# Designing a minibinder for a ribonuclease P protein

The target, the protein component of Neorickettsia ribonuclease P, has this sequence: MRLRGVKILSGRTFRYYQCNSFGCRSGSILLLISRGTTVEPVVGFIVTKKVGSAVKRNKVRRKLRGLLPFLVSMKKLLNRAYIFIPSPASVFSDFSAMREDVLSCLERAGRSH

The starting binder, 72 residues long, has this one: MTLAELIDEFFEDPEKFSFEGVQKLFEEGKITEEDYNRLKSAFEKVKATGSAEHKFAFLALLHNADDKYDSQ

Predicted complex (target, then binder):
């Protein structure tokens, strides 16, 4: 899949970034942001089986992925790795609510780190 | 074609996305006329402007429909 201005990786390739990140939580979303820089913004999603069935996990993943073009257009992503980890409650979050939680995490992280 | 598949197609390439898939869902009775008209109006704005905000609004309506009609 191709997305302008950000690289999207499978969850299996994010283990390194999980170990070297700081976190921010808003609502049903935990966002890990790498302490080190990357050559371009890199994004991953870790949707564990605790979220629900494969169908429910795919719905959550689609919603989070769908936010990326908007985040890129608004220049909300720096040259870092961002790992989105939805909680089980995210199954009940609509697309707009998920956007607000992600933006809240990014705003707080930008001011603190 | 399902709403989830339409979401995937729009995300992958908004410029090549065909609204025909949404129209077929309406013709098959799988979405209401109200939801069809909302989607049509939002997509017309995507075509007219190409803006990220209009693309987000259309994608949000697709997700809302997918959530609503998931059991169908």
């Amino acid at each position: 899949m191709r997305l302008r201005g950000v690289k999207i990786l499978s969850g299996r390739t994010f283990r390194y970034y999980q170990c070297n990140s700081f976190g921010c939580r808003s609502g049903s979303i935990l966002l890990l942001i790498s302490r080190g820089t990357t050559v371009e913004p890199v994004v991953g999603f870790i949707v564990t089986k605790k979220v629900g069935s494969a169908v429910k996990r795919n719905k959550v993943r689609r919603k989070l992925r769908g936010l990326l073009p908007f985040l890129v257009s608004m220049k909300k992503l720096l040259n870092r790795a961002y790992i989105f980890i939805p909680s089980p409650a995210s199954v009940f979050s609509d697309f707009s609510a998920m956007r607000e939680d992600v933006l809240s995490c990014l705003e707080r992280a930008g001011r603190s780190h | 074609m399902t709403l989830a598949e339409l979401i995937d197609e729009f995300f992958e390439d908004p410029e090549k996305f065909s609204f025909e898939g949404v129209q077929k869902l309406f013709e098959e009775g799988k979405i209401t006329e109200e939801d069809y008209n909302r989607l049509k109006s939002a997509f017309e704005k995507v075509k007219a402007t190409g803006s990220a905000e209009h693309k987000f609004a259309f994608l949000a309506l697709l997700h809302n429909a997918d959530d609503k009609y998931d059991s169908q």

The site combines a basic helical stretch of the target (K59, R62, K63, R65), a largely nonpolar surface (G66, P69, F70, F95) and the N-terminal loop. The binder meets it mainly with helices 1 and 4. Every structure and outcome here comes from computational prediction, not from experiment. Each candidate is made from, and compared with, the incumbent, meaning the design leading at that point.

## The binder's loop and helix 4

Binder E15, in the loop after helix 1, has no lasting contact with the target, and A52, in helix 4, only grazes target S73. What is the expected outcome of E to T at position 15 together with A to L at position 52?

Result: Binding is likely improved, and this candidate becomes the incumbent. L52 rests against target P69, while T15 stays clear of the target. Binder P14 and K55 now reach target M1, and F11 forms a backbone hydrogen bond with it, though F11 leaves target L3 and L59 leaves target F95. Leucine plausibly covers nonpolar surface that alanine cannot reach, but neither edit is tested alone.

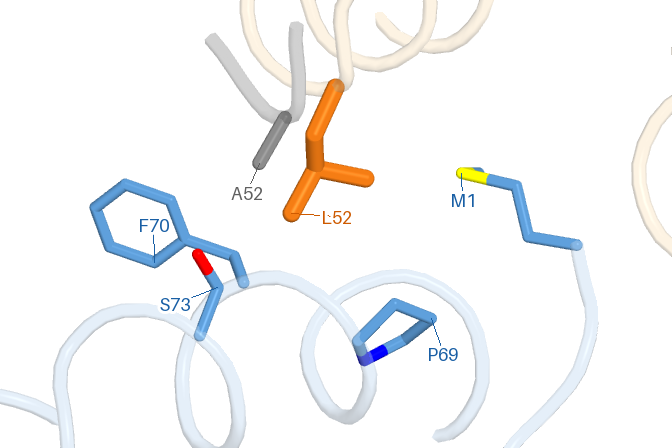
A to L at position 52 near target M1, P69, F70 and S73, with the old side chain gray, the new one orange and target residues blue. Throughout, dashed lines are the polar contacts of just the one model drawn; a bond that most other predictions lack is treated as absent in the text.

## Helix 1 and the adjoining loop

Binder D8, in helix 1, forms salt bridges with target R62 and R65. Does S in its place, D to S at position 8, improve binding over the incumbent?

Result: No, predicted binding declines. S8 only brushes target R62, which pairs with binder D66 instead. A neutral hydroxyl is probably a poor substitute for a carboxylate beside these arginines.

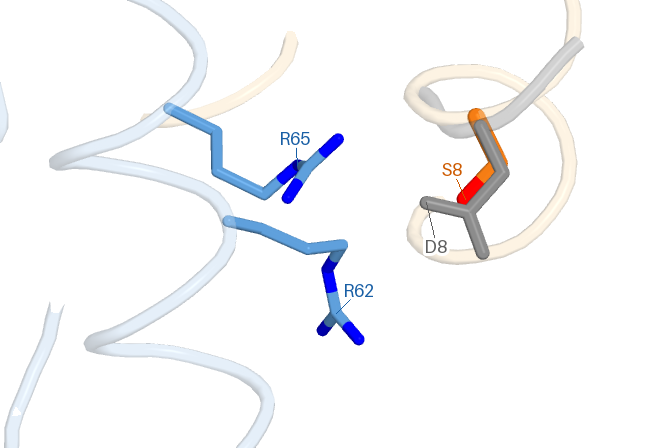
D to S at position 8, with target R62 and R65.

Binder F11 lies against target M1, R65, G66 and P69, while F56, in helix 4, lies against target L67, F70, F95 and R99. Would F to E at position 11 plus F to P at position 56 make the binder better?

Result: Probably not; it looks far worse, and no reliable complex is predicted. Glutamate brings charge to a largely nonpolar contact, and proline both removes a ring and tends to disrupt helices. Either edit, or both, could be responsible.

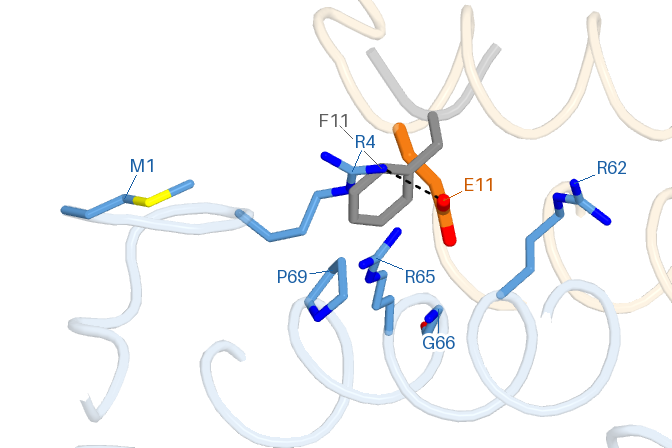
F to E at position 11, with target M1, R4, R62, R65, G66 and P69.

With binder D8 still paired to target R62 and R65, does D to K at position 8 weaken or strengthen the grip?

Result: It greatly weakens the predicted grip. K8 finds no stable partner on the target. Binder D66 takes up target R62 and L59 regains target F95, but these gains apparently cannot offset replacing an attractive charge with a repulsive one.

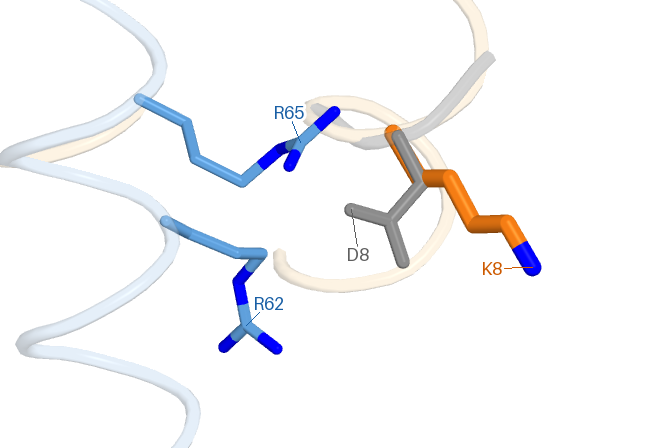
D to K at position 8, beside target R62 and R65.

Binder I7, in helix 1, makes only glancing contact with target R62 and R65. Would ordering I to V at position 7 give a better binder?

Result: No, a far worse one is predicted. V7 still skims target R62, and so small a change in contacts does not explain the drop. Isoleucine may help support helix 1 within the binder.

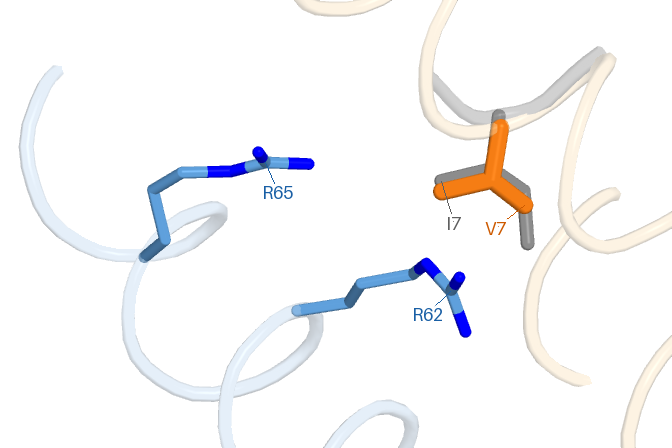
I to V at position 7, with target R62 and R65.

Binder D13, in the loop, lightly touches target M1. What outcome is expected from D to Q at position 13?

Result: Binding is likely comparable, and the incumbent stays. Q13 touches target M1 just as lightly. Binder E12 gains a salt bridge with target R65, while K55 loses target M1. The charge at position 13 seems to matter little in this arrangement.

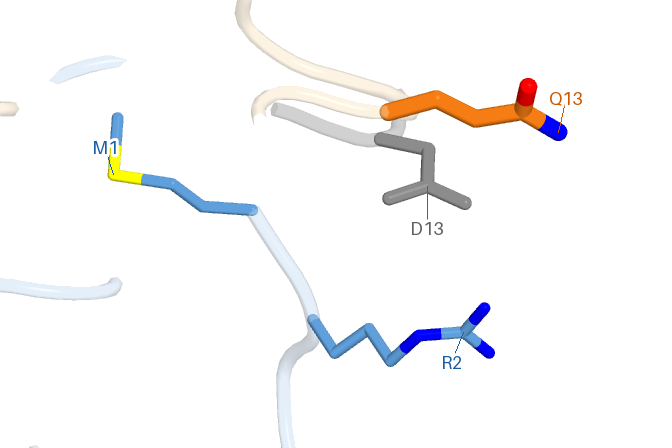
D to Q at position 13, near target M1 and R2.

Does D to W at position 8, replacing the binder's salt-bridge partner for target R62 and R65, improve binding?

Result: No, predicted binding declines sharply, and the binder cannot be placed with confidence. Tryptophan can stack against arginine, but here it probably costs the charge pairing and adds awkward bulk.

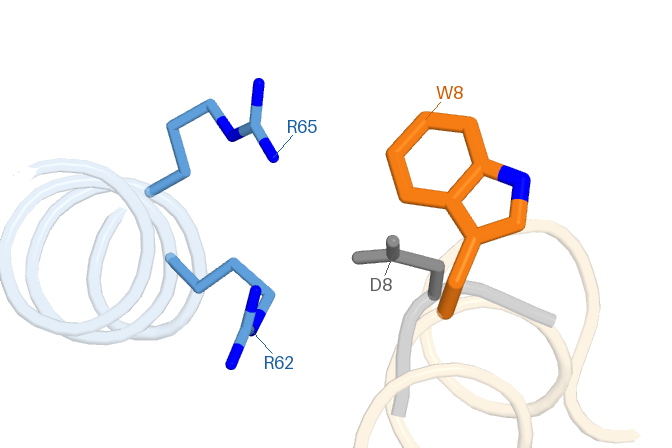
D to W at position 8, with target R62 and R65.

Binder E12, at the end of helix 1, only grazes target M1. Would E to T at position 12 make the binder better?

Result: Probably not; it looks worse in the prediction. T12 grazes the same residue, so the contacts offer no explanation. Threonine's lower helix preference, or the loss of an acid near a basic surface, may contribute.

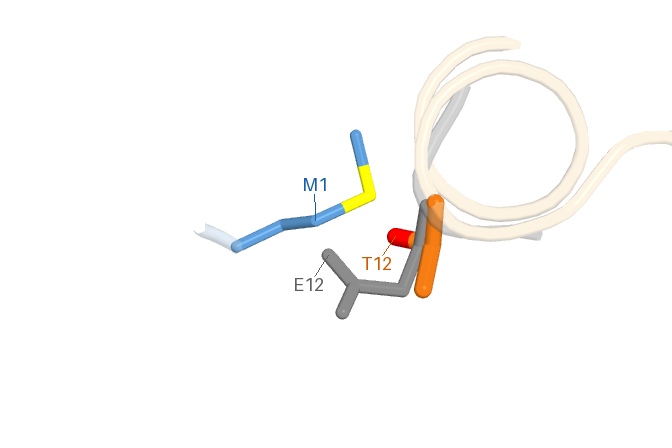
E to T at position 12, near target M1.

## Helix 1 opposite target R62 to P69

Binder I7 skims target R62 and R65, and F11 covers target M1, R65, G66 and P69. Does I to V at position 7 with F to K at position 11 weaken or strengthen the grip?

Result: The modelled grip is much weaker, and no dependable arrangement emerges. Lysine seems ill suited to a spot beside target R65, but the valine edit already does badly alone, so the lysine's share is unknown.

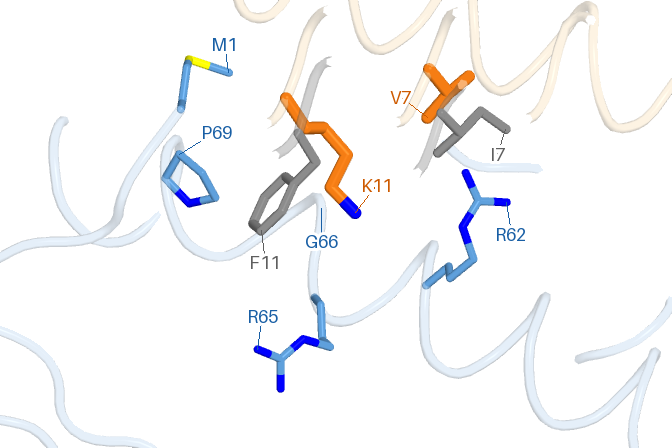
F to K at position 11 and I to V at position 7, with target M1, R62, R65, G66 and P69.

Would ordering F to Y at position 11, adding a hydroxyl to the ring that meets target M1, R65, G66 and P69, give a better binder?

Result: No, a roughly equivalent binder is predicted, so the incumbent stays. Y11 keeps the contacts with target R65, G66 and P69 and the backbone bond to M1, though it no longer nestles against M1. The hydroxyl appears tolerated without adding anything.

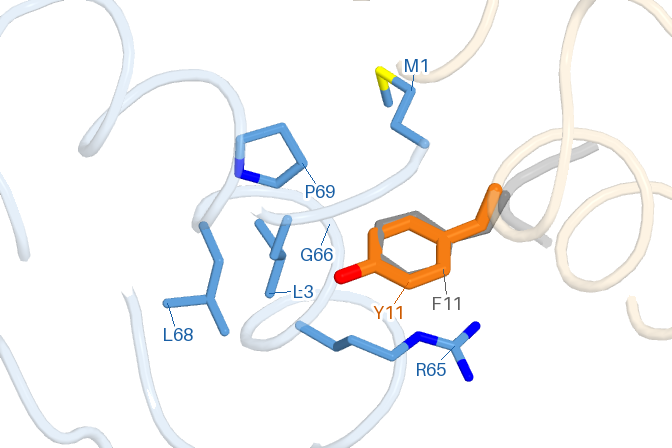
F to Y at position 11, among target M1, L3, R65, G66, L68 and P69.

What is expected from F to I at position 11, which removes that ring from target M1, R65, G66 and P69?

Result: Binding is likely improved, and this is the new incumbent. The binder settles into a different position, with I11 against target L3, R65 and G66 and a backbone hydrogen bond to target R4. Binder I7 closes on target R62, P14 moves from target M1 to R4, L52 moves from target P69 to S73, and K55 leaves target M1. Isoleucine's compact shape, branched near the backbone, may permit a better overall fit.

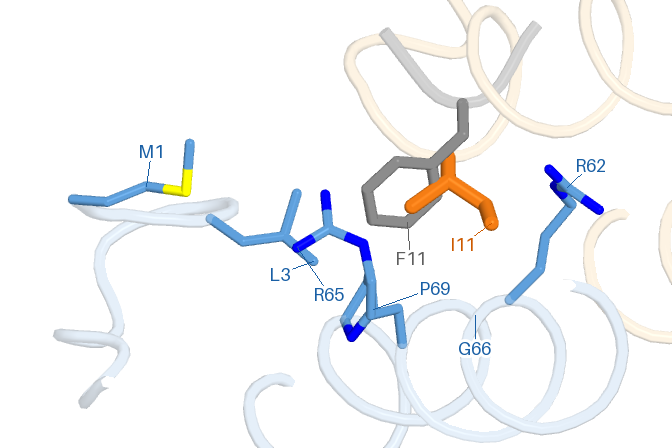
F to I at position 11, among target M1, L3, R62, R65, G66 and P69.

In this incumbent, binder D8 forms its salt bridge with target R62 alone. Does D to A at position 8 improve binding?

Result: No, predicted binding declines steeply. A8 has no persistent target contact. Binder A4 and D66 engage target R62, but I11 loses target R65, and both I11 and P14 lose target R4. The salt bridge may help hold this whole stretch in place.

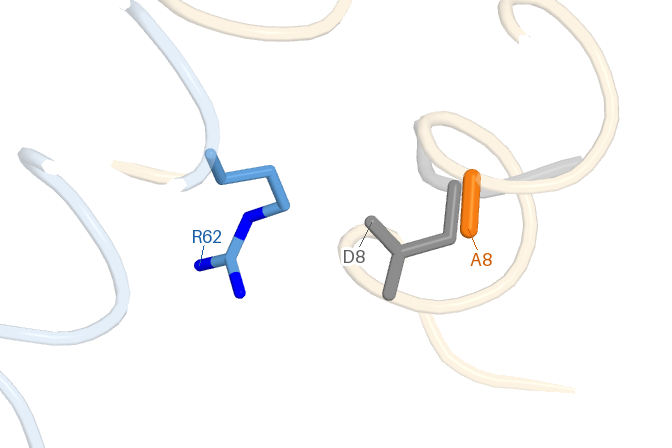
D to A at position 8, with target R62.

Binder I11 sits against target L3, R65 and G66, with a backbone bond to target R4. Would I to L at position 11 make the binder better?

Result: Probably not; the prediction looks far worse. L11 retains only target R65. Binder P14, L52 and F56 also lose target R4, S73 and S96, respectively. Leucine matches isoleucine in size and nonpolar character, so the position of the branch probably decides the fit.

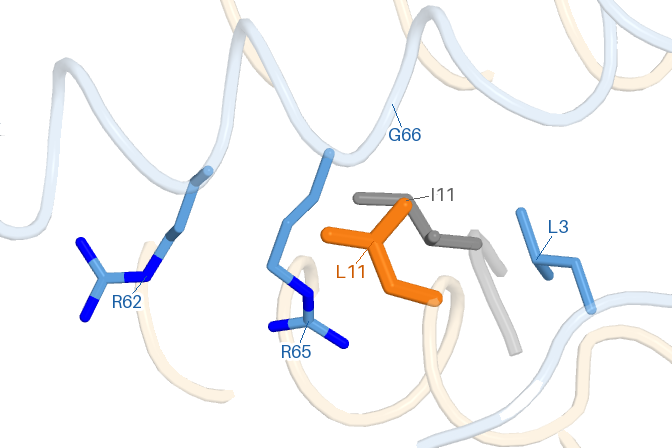
I to L at position 11, with target L3, R62, R65 and G66.

Now that isoleucine occupies position 11, does D to S at position 8, removing the salt bridge to target R62, weaken or strengthen the grip?

Result: It weakens the predicted grip. S8 again only brushes target R62, and binder D66 steps in. Serine costs less than alanine, perhaps because it retains some polar contact, but the acid is preferred in both backgrounds.

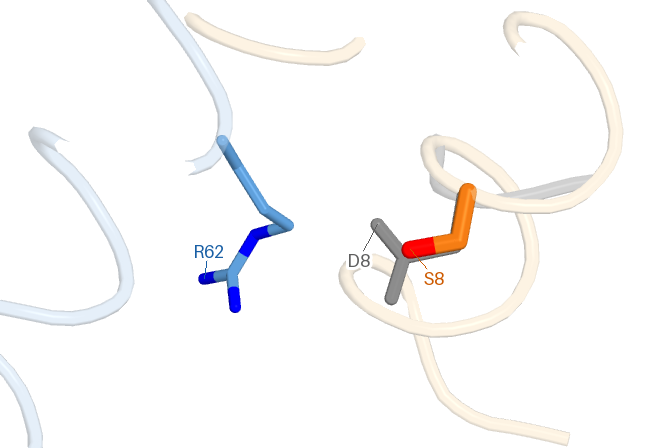
D to S at position 8 in the I11 binder, with target R62.

## The loop facing the target's N-terminus

Binder P14, in the loop, leans on target R4. Would ordering P to D at position 14 give a better binder?

Result: Yes, a better binder is predicted, and it becomes the incumbent. D14 lies against target M1 and hydrogen bonds to its backbone through both main chain and side chain. Binder E12 forms a backbone bond with target L3, F10 reaches target M1, and I11 trades target L3 and R4 for P69. Unlike proline, aspartate offers a backbone NH and a carboxylate, which probably help secure the target's N-terminus.

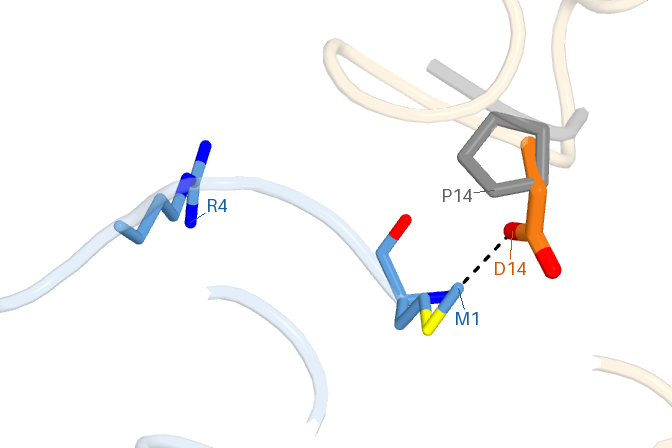
P to D at position 14, with target M1 and R4.

Binder D14 hydrogen bonds to target M1, which T15 only just reaches. What is the expected outcome of D to R at position 14 together with T to M at position 15?

Result: Binding is likely much impaired, with no trustworthy complex, and the incumbent stays. Putting a positive charge in place of the acid near the target's basic N-terminus is a plausible cause, though methionine's effect cannot be separated out.

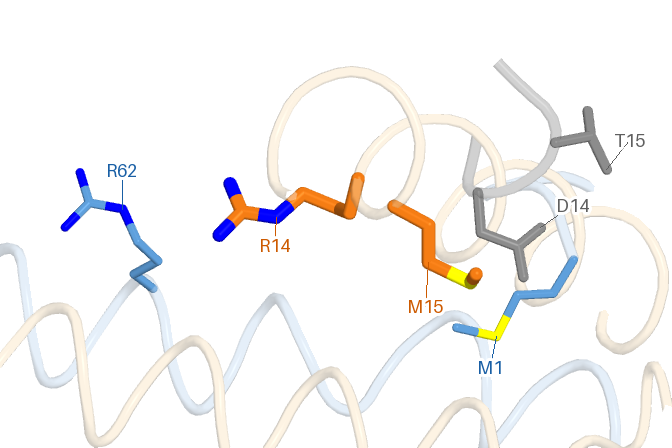
D to R at position 14 and T to M at position 15, overlaid on the incumbent's pose, with target M1 and R62.

## The whole interface

The best design carries F to I at position 11, P to D at position 14, E to T at position 15 and A to L at position 52. It is predicted to bind far better than the starting binder, through a confidently modelled interface.

Its sequence is: MTLAELIDEFIEDDTKFSFEGVQKLFEEGKITEEDYNRLKSAFEKVKATGSLEHKFAFLALLHNADDKYDSQ

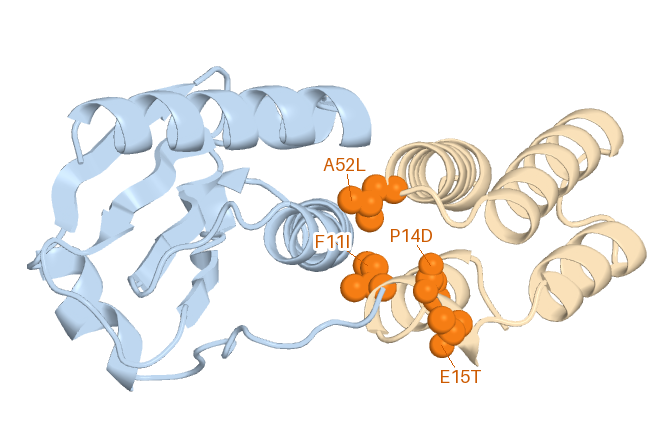
The final complex, with the target pale blue, the binder pale orange and side chains that differ from the start as orange spheres.

Along helix 1, the predictions favor aspartate at position 8, paired with target R62; serine, alanine, lysine and tryptophan all do worse. At position 11 they favor isoleucine against target R65, G66 and P69, ahead of phenylalanine or tyrosine and far ahead of leucine. They also favor keeping I7 over valine and E12 over threonine; in the final model these meet target R62 and R65, respectively.

In the loop, they favor aspartate at position 14, bonded to the backbone of target M1. Binder D13 ends up in a salt bridge with target R2, although glutamine is tolerated there in an earlier background.

On helix 4, binder L52, F56, L59 and H63 cover the surface around target G66, F70, S73 and F95, while D66, D67 and D70 pair with target K59 and K63. None of these is varied alone, so their roles are inferred mainly from the modelled contacts.

Overall, the predictions favor acids opposite the target's basic residues, closely fitted nonpolar side chains over its nonpolar surface, and hydrogen bonds to its N-terminal backbone. They disfavor positive charge at position 8 and, less certainly because other edits accompany them, charge at position 11, arginine at position 14 and proline at position 56.